# Working through a minibinder for a Bacillota NAD(+) diphosphatase

The starting design is a 66-residue minibinder that rests mainly its third helix against the target, an NAD(+) diphosphatase from Bacillota.

Target sequence, possibly a single domain: MKFCSACGNALIMKKHEHEGCIPYCTTCQKYIFPQFNTAVSLVALSPDEKQILLIQQYGKQRNVLVAGYVNQKESVEDAVCREMQEEIGRRVAAYRYLKSEYFEKTNTLMLSFAVLLDSTSLADVSDWEIDEAKWYSFDEALEAIAPASLAQRFLLNFIHCYEKEAKGNFFK

Starting binder: MEEQFLKAKKEILELLKNPANFEEAYRVAAEFYRASGGKDKRRVLYYFKMLYAYGVDYNFDFQKYL

Structure prediction before any mutation:
């Protein structure tokens, strides 16, 4: 639905000098630039950097990465730490931004991070948000991750980036 | 853990087994949100994340109900 949030009138598509055709409210005389959600998707590593955490959620028997939306008034970095604490019950010892991808089906900019956890303990995993959480070696994670998924693309990118770094430098 | 949340969760998951019930699943989640008075934000967001995940798999646009 394409209506102005300020006045409620229908928007038209109007050519913008630099951005192409953008929704425009003739009443407010303003371009209404597209808005979208922002979320983090986390490749979580064990402290020894040899294992990756995969989860299952929502009654689905497929392995994915921990992910969650960035809230209003919060930094992406805060969301990384908050999501890991809320869903898995672990502190983030270090994190590194990897890449982003726009996911059209949910109108979401997905930001991929690698995170280093403070422990492998799963005793504090949220019992109502997470159906299953398990540690995998890198090779096992590649085999287990949901095929043809955004999570798989982010996992592959992490492994590529990780293998190109000097030992001990990835989170420095 | 709140029993009303767990009961609604079970109902929504059962409805999501059949795409014909997706609108009803949304309605159950929306009613929980309304009844909570906005207090249980994490659990409400969990429901909408769940609905989105199923919508992606079945090409159902839950966002038009939001």
């Amino acid at each position: 639905m394409k209506f102005c949030s300020a006045c409620g009138n229908a928007l038209i598509m109007k050519k913008h000098e630099h951005e192409g055709c953008i929704p425009y409210c003739t009443t407010c005389q303003k371009y209404i630039f597209p808005q979208f959600n922002t979320a983090v998707s986390l490749v979580a590593l064990s402290p020894d950097e040899k294992q990756i955490l995969l989860i299952q959620q929502y009654g689905k028997q497929r392995n994915v990465l921990v992910a969650g939306y960035v809230n209003q008034k919060e930094s992406v970095e805060d969301a990384v730490c908050r999501e890991m604490q809320e869903e898995i019950g672990r502190r983030v010892a270090a994190y590194r931004y990897l890449k982003s991808e726009y996911f059209e089906k949910t109108n979401t900019l997905m930001l991929s991070f690698a995170v280093l956890l403070d422990s492998t303990s799963l005793a504090d995993v949220s019992d109502w948000e997470i159906d299953e959480a398990k540690w995998y070696s890198f090779d096992e994670a590649l085999e287990a991750i949901a095929p043809a998924s955004l999570a798989q693309r982010f996992l592959l990118n992490f492994i590529h980036c990780y293998e190109k770094e000097a030992k001990g430098n990835f989170f420095k | 853990m709140e029993e009303q949340f767990l009961k609604a969760k079970k109902e929504i998951l059962e409805l999501l087994k059949n795409p014909a019930n997706f609108e009803e699943a949304y309605r159950v989640a929306a009613e929980f949100y309304r009844a909570s008075g906005g207090k249980d934000k994490r659990r409400v967001l969990y429901y909408f994340k769940m609905l989105y995940a199923y919508g992606v798999d079945y090409n159902f646009d839950f966002q038009k109900y939001l």

The binder's F5, R42, R43 and Y46 gather around target W128, while K9 hydrogen-bonds to that residue's backbone. Binder R42 also forms salt bridges with target E86 and E129. The binder's L13, Y46, M50, A53 and Y54 meet target Y58, and a loop after the third helix reaches target K60, R62, F103, K105 and T106.

All structures here are computed, and every gain, loss or tie is likewise an estimate rather than a measurement. Residues belong to the binder unless labelled as the target's.

## Step 1

Q: What follows from R to W at position 43 and Y to H at position 54?

A: Predicted affinity falls sharply. In the third helix, R43 lay against target W128, and Y54 against target Y58 and K60. The variant cannot be placed reliably, so neither substitution can be singled out.

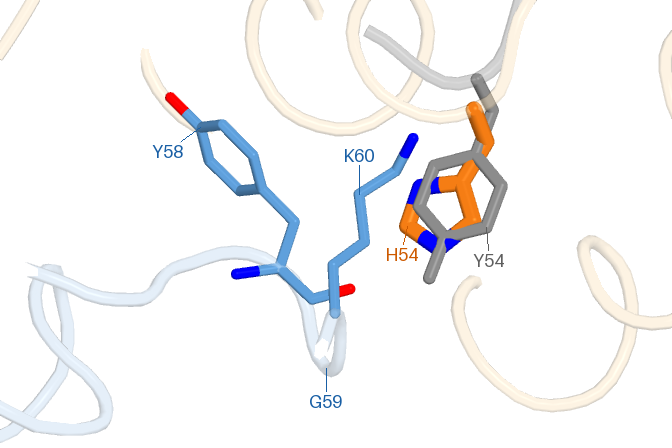
Y to H at position 54, overlaid on the earlier pose near target Y58 and K60, with the old side chain gray, the new one orange and target residues blue. Only one of the repeated predictions is pictured each time, with dashes for its possible hydrogen bonds; the discussion ignores those that don't recur across predictions.

## Step 2

Q: How does the design fare with L to Y at position 13 and D to Y at position 57?

A: It ranks far lower, with no dependable binding mode. L13 touched target Y58, and D57 paired with target K60 and R62. Extra bulk in the first helix or lost charge in the loop could be responsible.

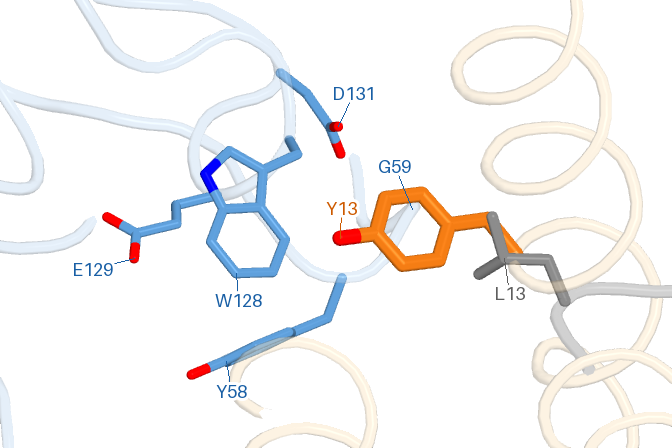
L to Y at position 13, with target Y58, W128 and D131.

## Step 3

Q: What about M to E at position 1, K to Q at position 9 and L to M at position 13?

A: The predicted effect is strongly negative, and the start remains the current lead. M1 had no lasting contact, so disturbing K9 at target W128 or L13 at target Y58 seems the likelier cause, though the variant's placement is too uncertain to tell.

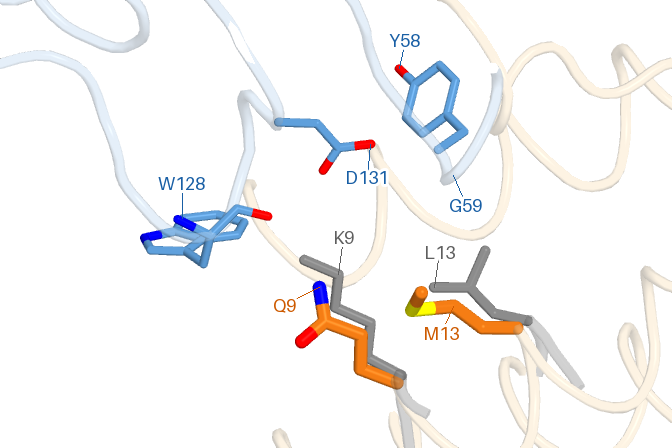
L to M at position 13 and K to Q at position 9, overlaid on the earlier pose near target Y58 and W128.

## Step 4

Q: What happens with Y to L at both positions 47 and 52?

A: Predicted affinity rises, and this becomes the current lead. Y52 only grazed target Y69 and T106, whereas L52 settles against target T106, although Q63 loses its hydrogen bond there. Position 47 makes no lasting contact either way. Leucine may fit better or favor the third helix's fold, but the two substitutions are not separated.

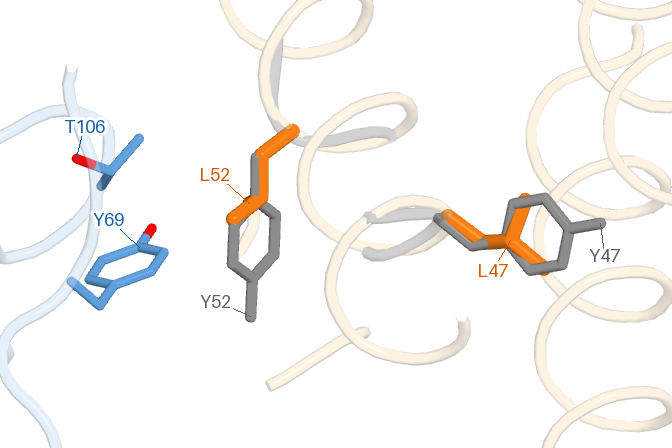
Y to L at positions 52 and 47, with target Y69 and T106.

## Step 5

Q: What does Y to H at position 54 do alone?

A: The variant ranks higher and takes over as the current lead. Histidine keeps the hydrogen bond to the target's Y58 backbone and the contact with target K60, but stops packing against target Y58.

The binder's final loop changes partners: V56 leaves target K105 and D57 loses its salt bridges, while F62 and L66 meet target Y69 and Q63 hydrogen-bonds to target Q72. The smaller ring may permit this arrangement.

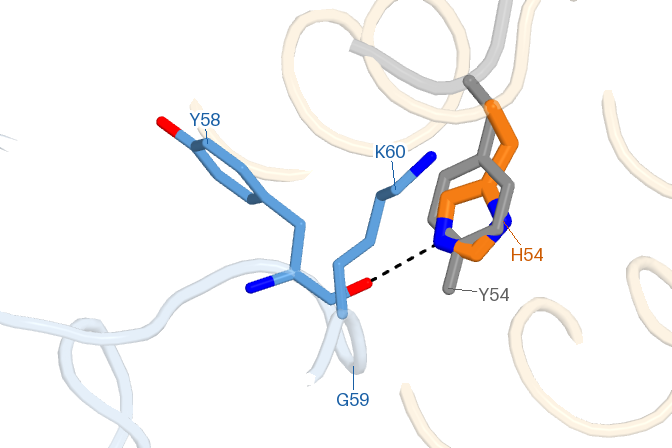
Y to H at position 54, with target Y58, G59 and K60.

## Step 6

Q: What does R to W at position 43 do alone?

A: Predicted affinity is essentially unchanged, and the substitution is not kept. Either side chain lies against target W128. Neither substitution from step 1 is harmful when added in turn here, so that loss probably depended on the background, which lacked the new leucines.

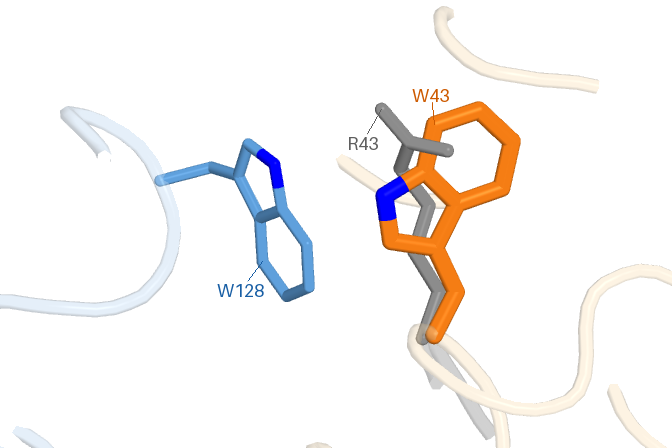
R to W at position 43, with target W128.

## Step 7

Q: How does Y to N at position 46 turn out?

A: Predicted affinity decreases steeply. From the third helix, Y46 spanned target Y58, W128 and E129; of these, asparagine reaches only the tryptophan. The binder shifts, and its tail releases target Y69 and Q72. A large ring appears necessary to bridge this gap.

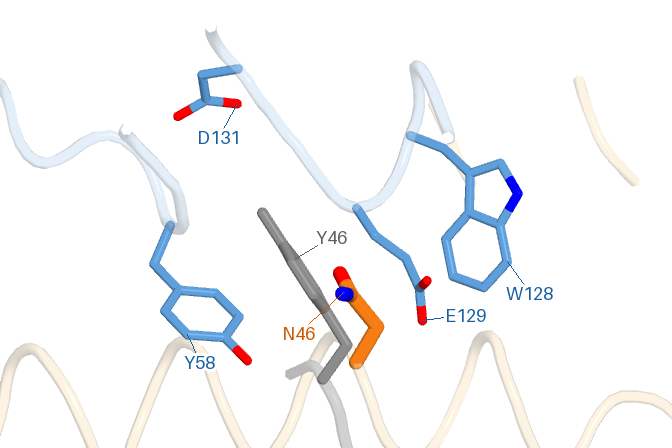
Y to N at position 46, with target Y58, W128 and E129.

## Step 8

Q: What comes of K to R at position 9, R to L at position 42 and A to I at position 53?

A: The variant underperforms badly in silico. R9 trades the bond to target W128 for a salt bridge with target D131, L42 cannot pair with target E86 and E129, and I53 touches target K60 without the former backbone hydrogen bond. The binder shifts and loses its tail contacts. Removing the charge at position 42 is a plausible cause, though not an isolated one.

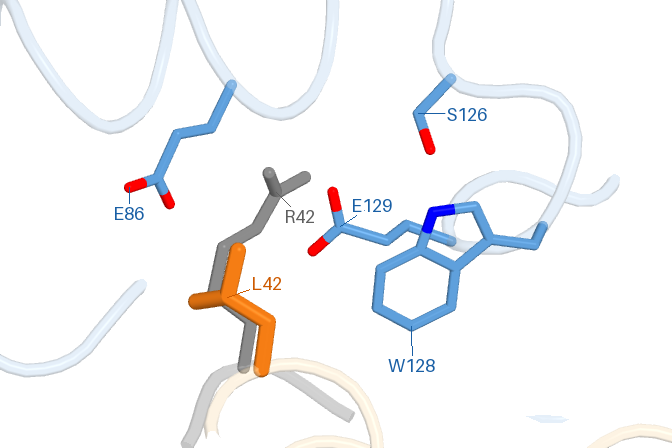
R to L at position 42, with target E86, W128 and E129.

## Step 9

Q: What about Y to Q at position 46, H to Y at position 54 and F to D at position 62?

A: This design ranks far lower and has no trustworthy placement. It removes the ring between target Y58 and W128, reverses step 5, and puts a charge where F62 met target Y69. Any of these could contribute.

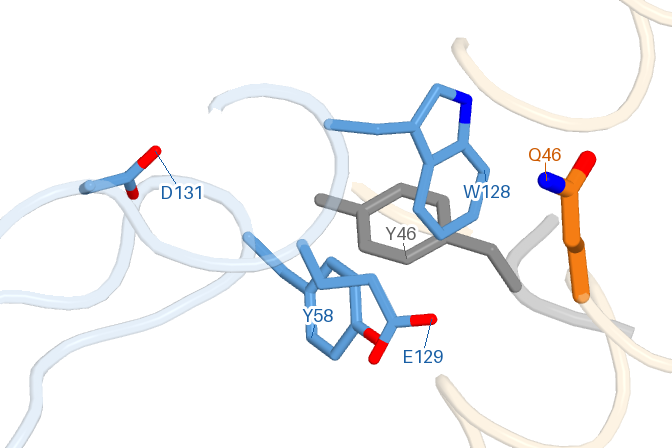
Y to Q at position 46, with target Y58, W128 and E129.

## Step 10

Q: What is the effect of L to R at position 13?

A: Predicted affinity falls. L13 only brushed target Y58 and G59 in the current lead. Arginine gains a salt bridge with target D131, but H54 loses its hydrogen bond to the target's Y58 backbone. The new charge pair apparently does not repay that disturbance.

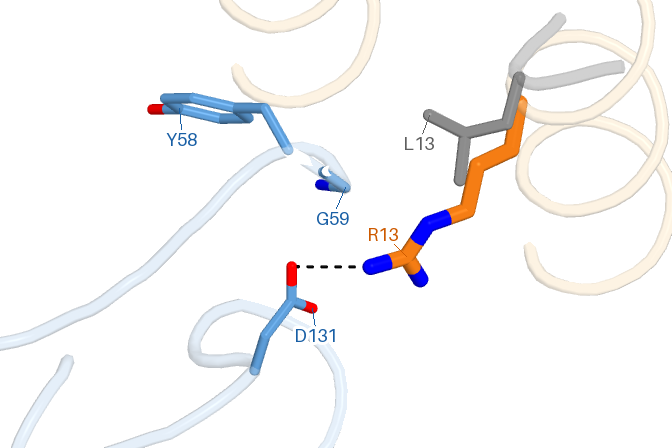
L to R at position 13, with target Y58, G59 and D131.

## Step 11

Q: How do R to K at position 42, M to E at position 50 and L to Q at position 52 fare?

A: Their predicted effect is strongly negative, and no reliable complex emerges. Lysine keeps the charge facing target E86 and E129 but has less reach. M50 and L52 offered nonpolar surfaces to target Y58 and T106, which polar replacements probably suit less well.

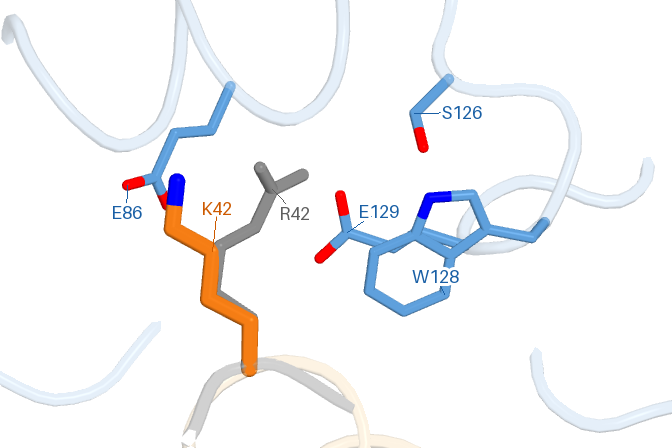
R to K at position 42, overlaid on the earlier pose near target E86, W128 and E129.

## Step 12

Q: What follows from E to R at position 2, R to W at position 43 and Y to L at position 65?

A: Predicted affinity increases, and all three substitutions enter the current lead. Position 2 in the first helix, previously without a steady partner, now forms a salt bridge with target D127. W43 stays against target W128, and position 65 remains unengaged. Nearby, Q63 gains a hydrogen bond to target N37, and L66 pairs backbones with target Q72.

Since W43 alone was neutral, the charge reversal is an appealing explanation, but L65 may also help seat the tail.

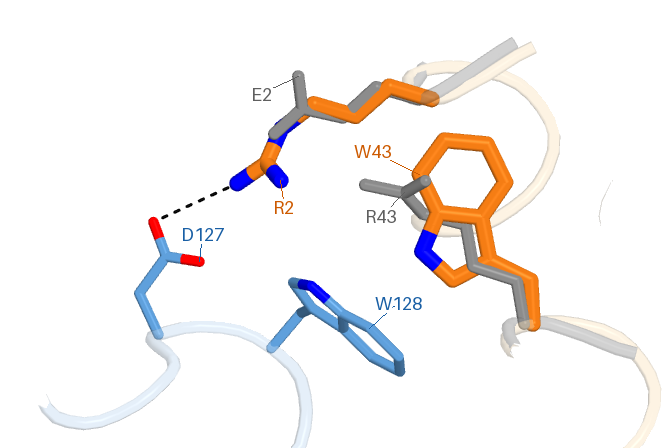
R to W at position 43 and E to R at position 2, with target D127 and W128.

## Step 13

Q: What happens with F to V at position 5 and Y to N at position 46?

A: Predicted affinity falls a long way, leaving the binder's position unresolved. Both rings lay against target W128. N46 was already costly alone, so the valine's share is unknown.

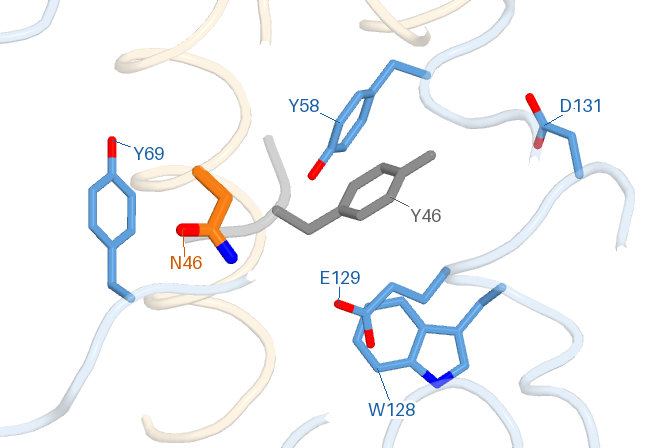
Y to N at position 46, overlaid on the earlier pose near target Y58, W128 and E129.

## Step 14

Q: What does H to Y at position 54 do now?

A: The design ranks lower. Tyrosine again packs against target Y58, and salt bridges form from K49 to target E129 and from D57 to target K60. However, L52, F62 and Q63 lose their respective contacts with target T106, Y69 and N37. As in step 5, histidine's advantage seems to lie in contacts it allows elsewhere.

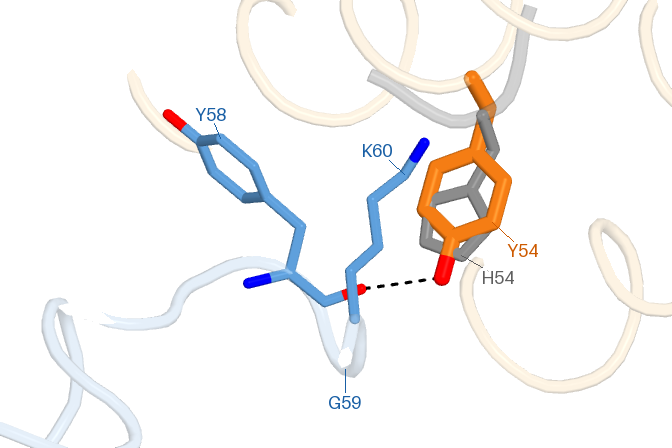
H to Y at position 54, with target Y58, G59 and K60.

## Step 15

Q: What comes of Y to N at position 46 with Q to H at position 63?

A: The pair underperforms in silico. N46 again keeps target W128 but loses target Y58 and E129. H63 merely skims target N37 and Q72, where glutamine made hydrogen bonds. The contacts do not explain why the drop is milder than in step 7.

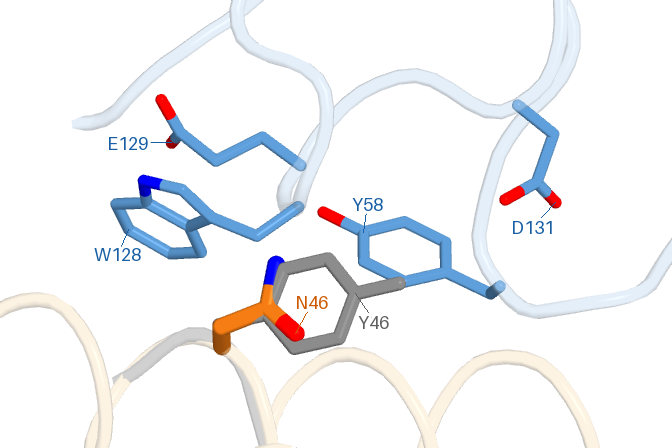
Y to N at position 46, with target Y58, W128 and E129.

## Step 16

Q: What about K to H at position 49, M to W at position 50 and L to F at position 66?

A: Predicted affinity decreases greatly, and the binder sits differently. K49 lay against target Y58 and Y69, but histidine keeps only the former. W50 scarcely reaches target Y58, and F66 loses the hold on target Y69 and Q72. Rigid rings may fit poorly where the third helix had flexible chains.

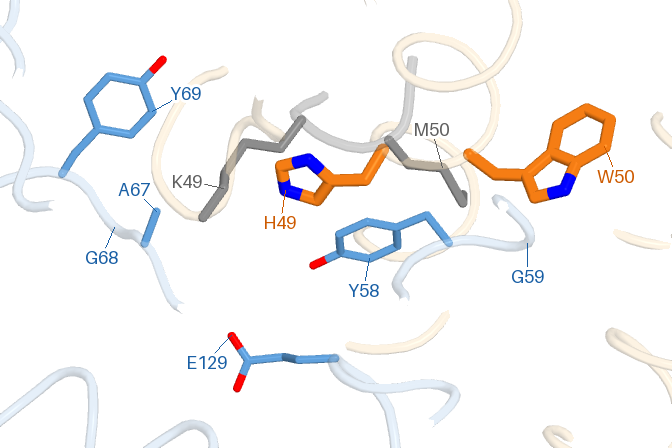
K to H at position 49 and M to W at position 50, with target Y58, G59 and Y69.

## Step 17

Q: How do L to N at position 52 and L to F at position 66 turn out?

A: The predicted effect is negative. F66 preserves leucine's contacts with target Y69 and Q72, while N52 lets go of target T106. A53, F62 and Q63 also lose interactions. This suggests that position 52 prefers a nonpolar side chain, without clearing F66.

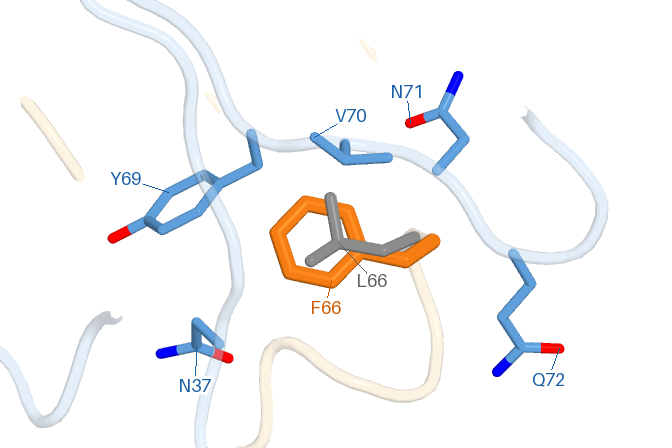
L to F at position 66, with target Y69 and Q72.

## Step 18

Q: What is the effect of M to R at position 50?

A: The variant ranks far lower and cannot be positioned with confidence. Methionine lay against target Y58, and this lone substitution suggests that the spot tolerates a longer, charged side chain poorly.

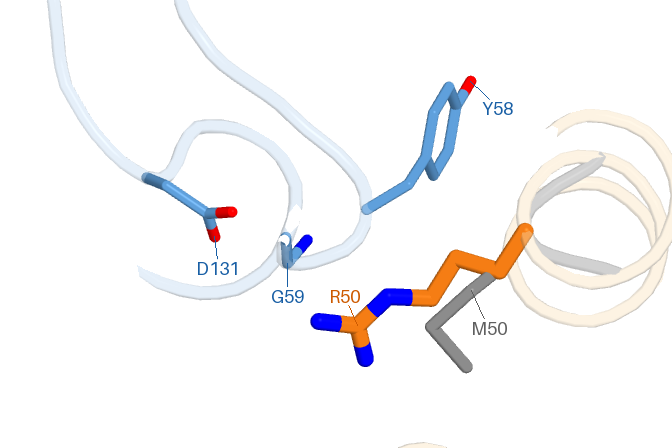
M to R at position 50, overlaid on the earlier pose near target Y58, G59 and D131.

## Step 19

Q: What follows from F to V at position 5, K to Q at position 49 and L to F at position 66?

A: Predicted affinity falls sharply despite new contacts. Q49 adds a hydrogen bond to target Y58, F66 also reaches target N71, and K9 pairs with target D131. Meanwhile V5 loses target W128, and A53 and Q63 lose backbone hydrogen bonds to target K60 and Q72. Those losses presumably weigh more.

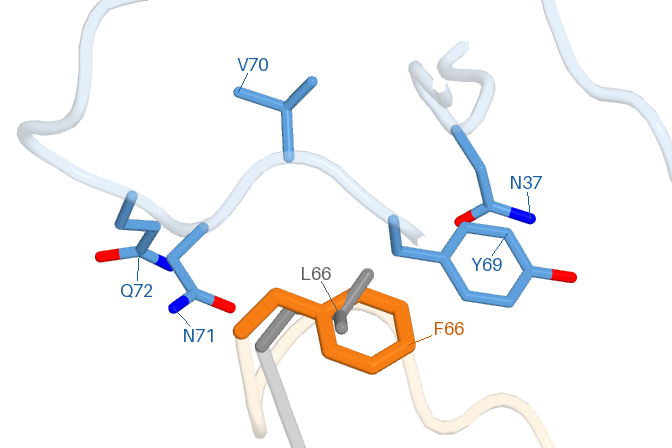
L to F at position 66, with target Y69, N71 and Q72.

## What this target wants from a binder

The best design comes from step 12 and ranks far higher than the start, with a confidently predicted interface. It carries R2, W43, L47, L52, H54 and L65.

Final binder: MREQFLKAKKEILELLKNPANFEEAYRVAAEFYRASGGKDKRWVLYLFKMLLAHGVDYNFDFQKLL

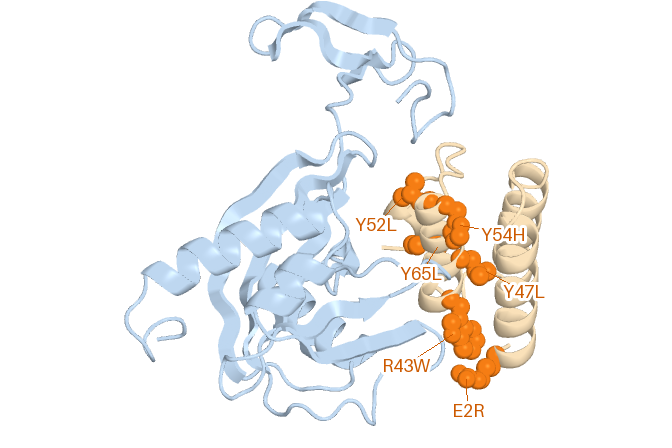
The whole final complex, with the target pale blue, the binder pale orange and side chains that differ from the start as orange spheres.

The predictions favor a binder that covers the target's aromatic W128, Y58 and Y69. Single substitutions give the clearest support for a bridging tyrosine at position 46, a flexible nonpolar methionine at 50, and histidine over tyrosine at 54. Position 43 accepts arginine or tryptophan.

Combined substitutions suggest an aromatic ring at position 5, lysine at 49 and leucine at 52, with arginines at 42 and 2 facing the target's acidic E86, E129 and D127. In the favored tail, nonpolar F62 and L66 rest on target Y69 while Q63 hydrogen-bonds to target N37 and Q72.

The predictions disfavor small polar residues at position 46, charge or bulk at 50, polar replacements at 52, and arginine at 13. They also warn against gaining a salt bridge at the expense of existing packing and backbone hydrogen bonds.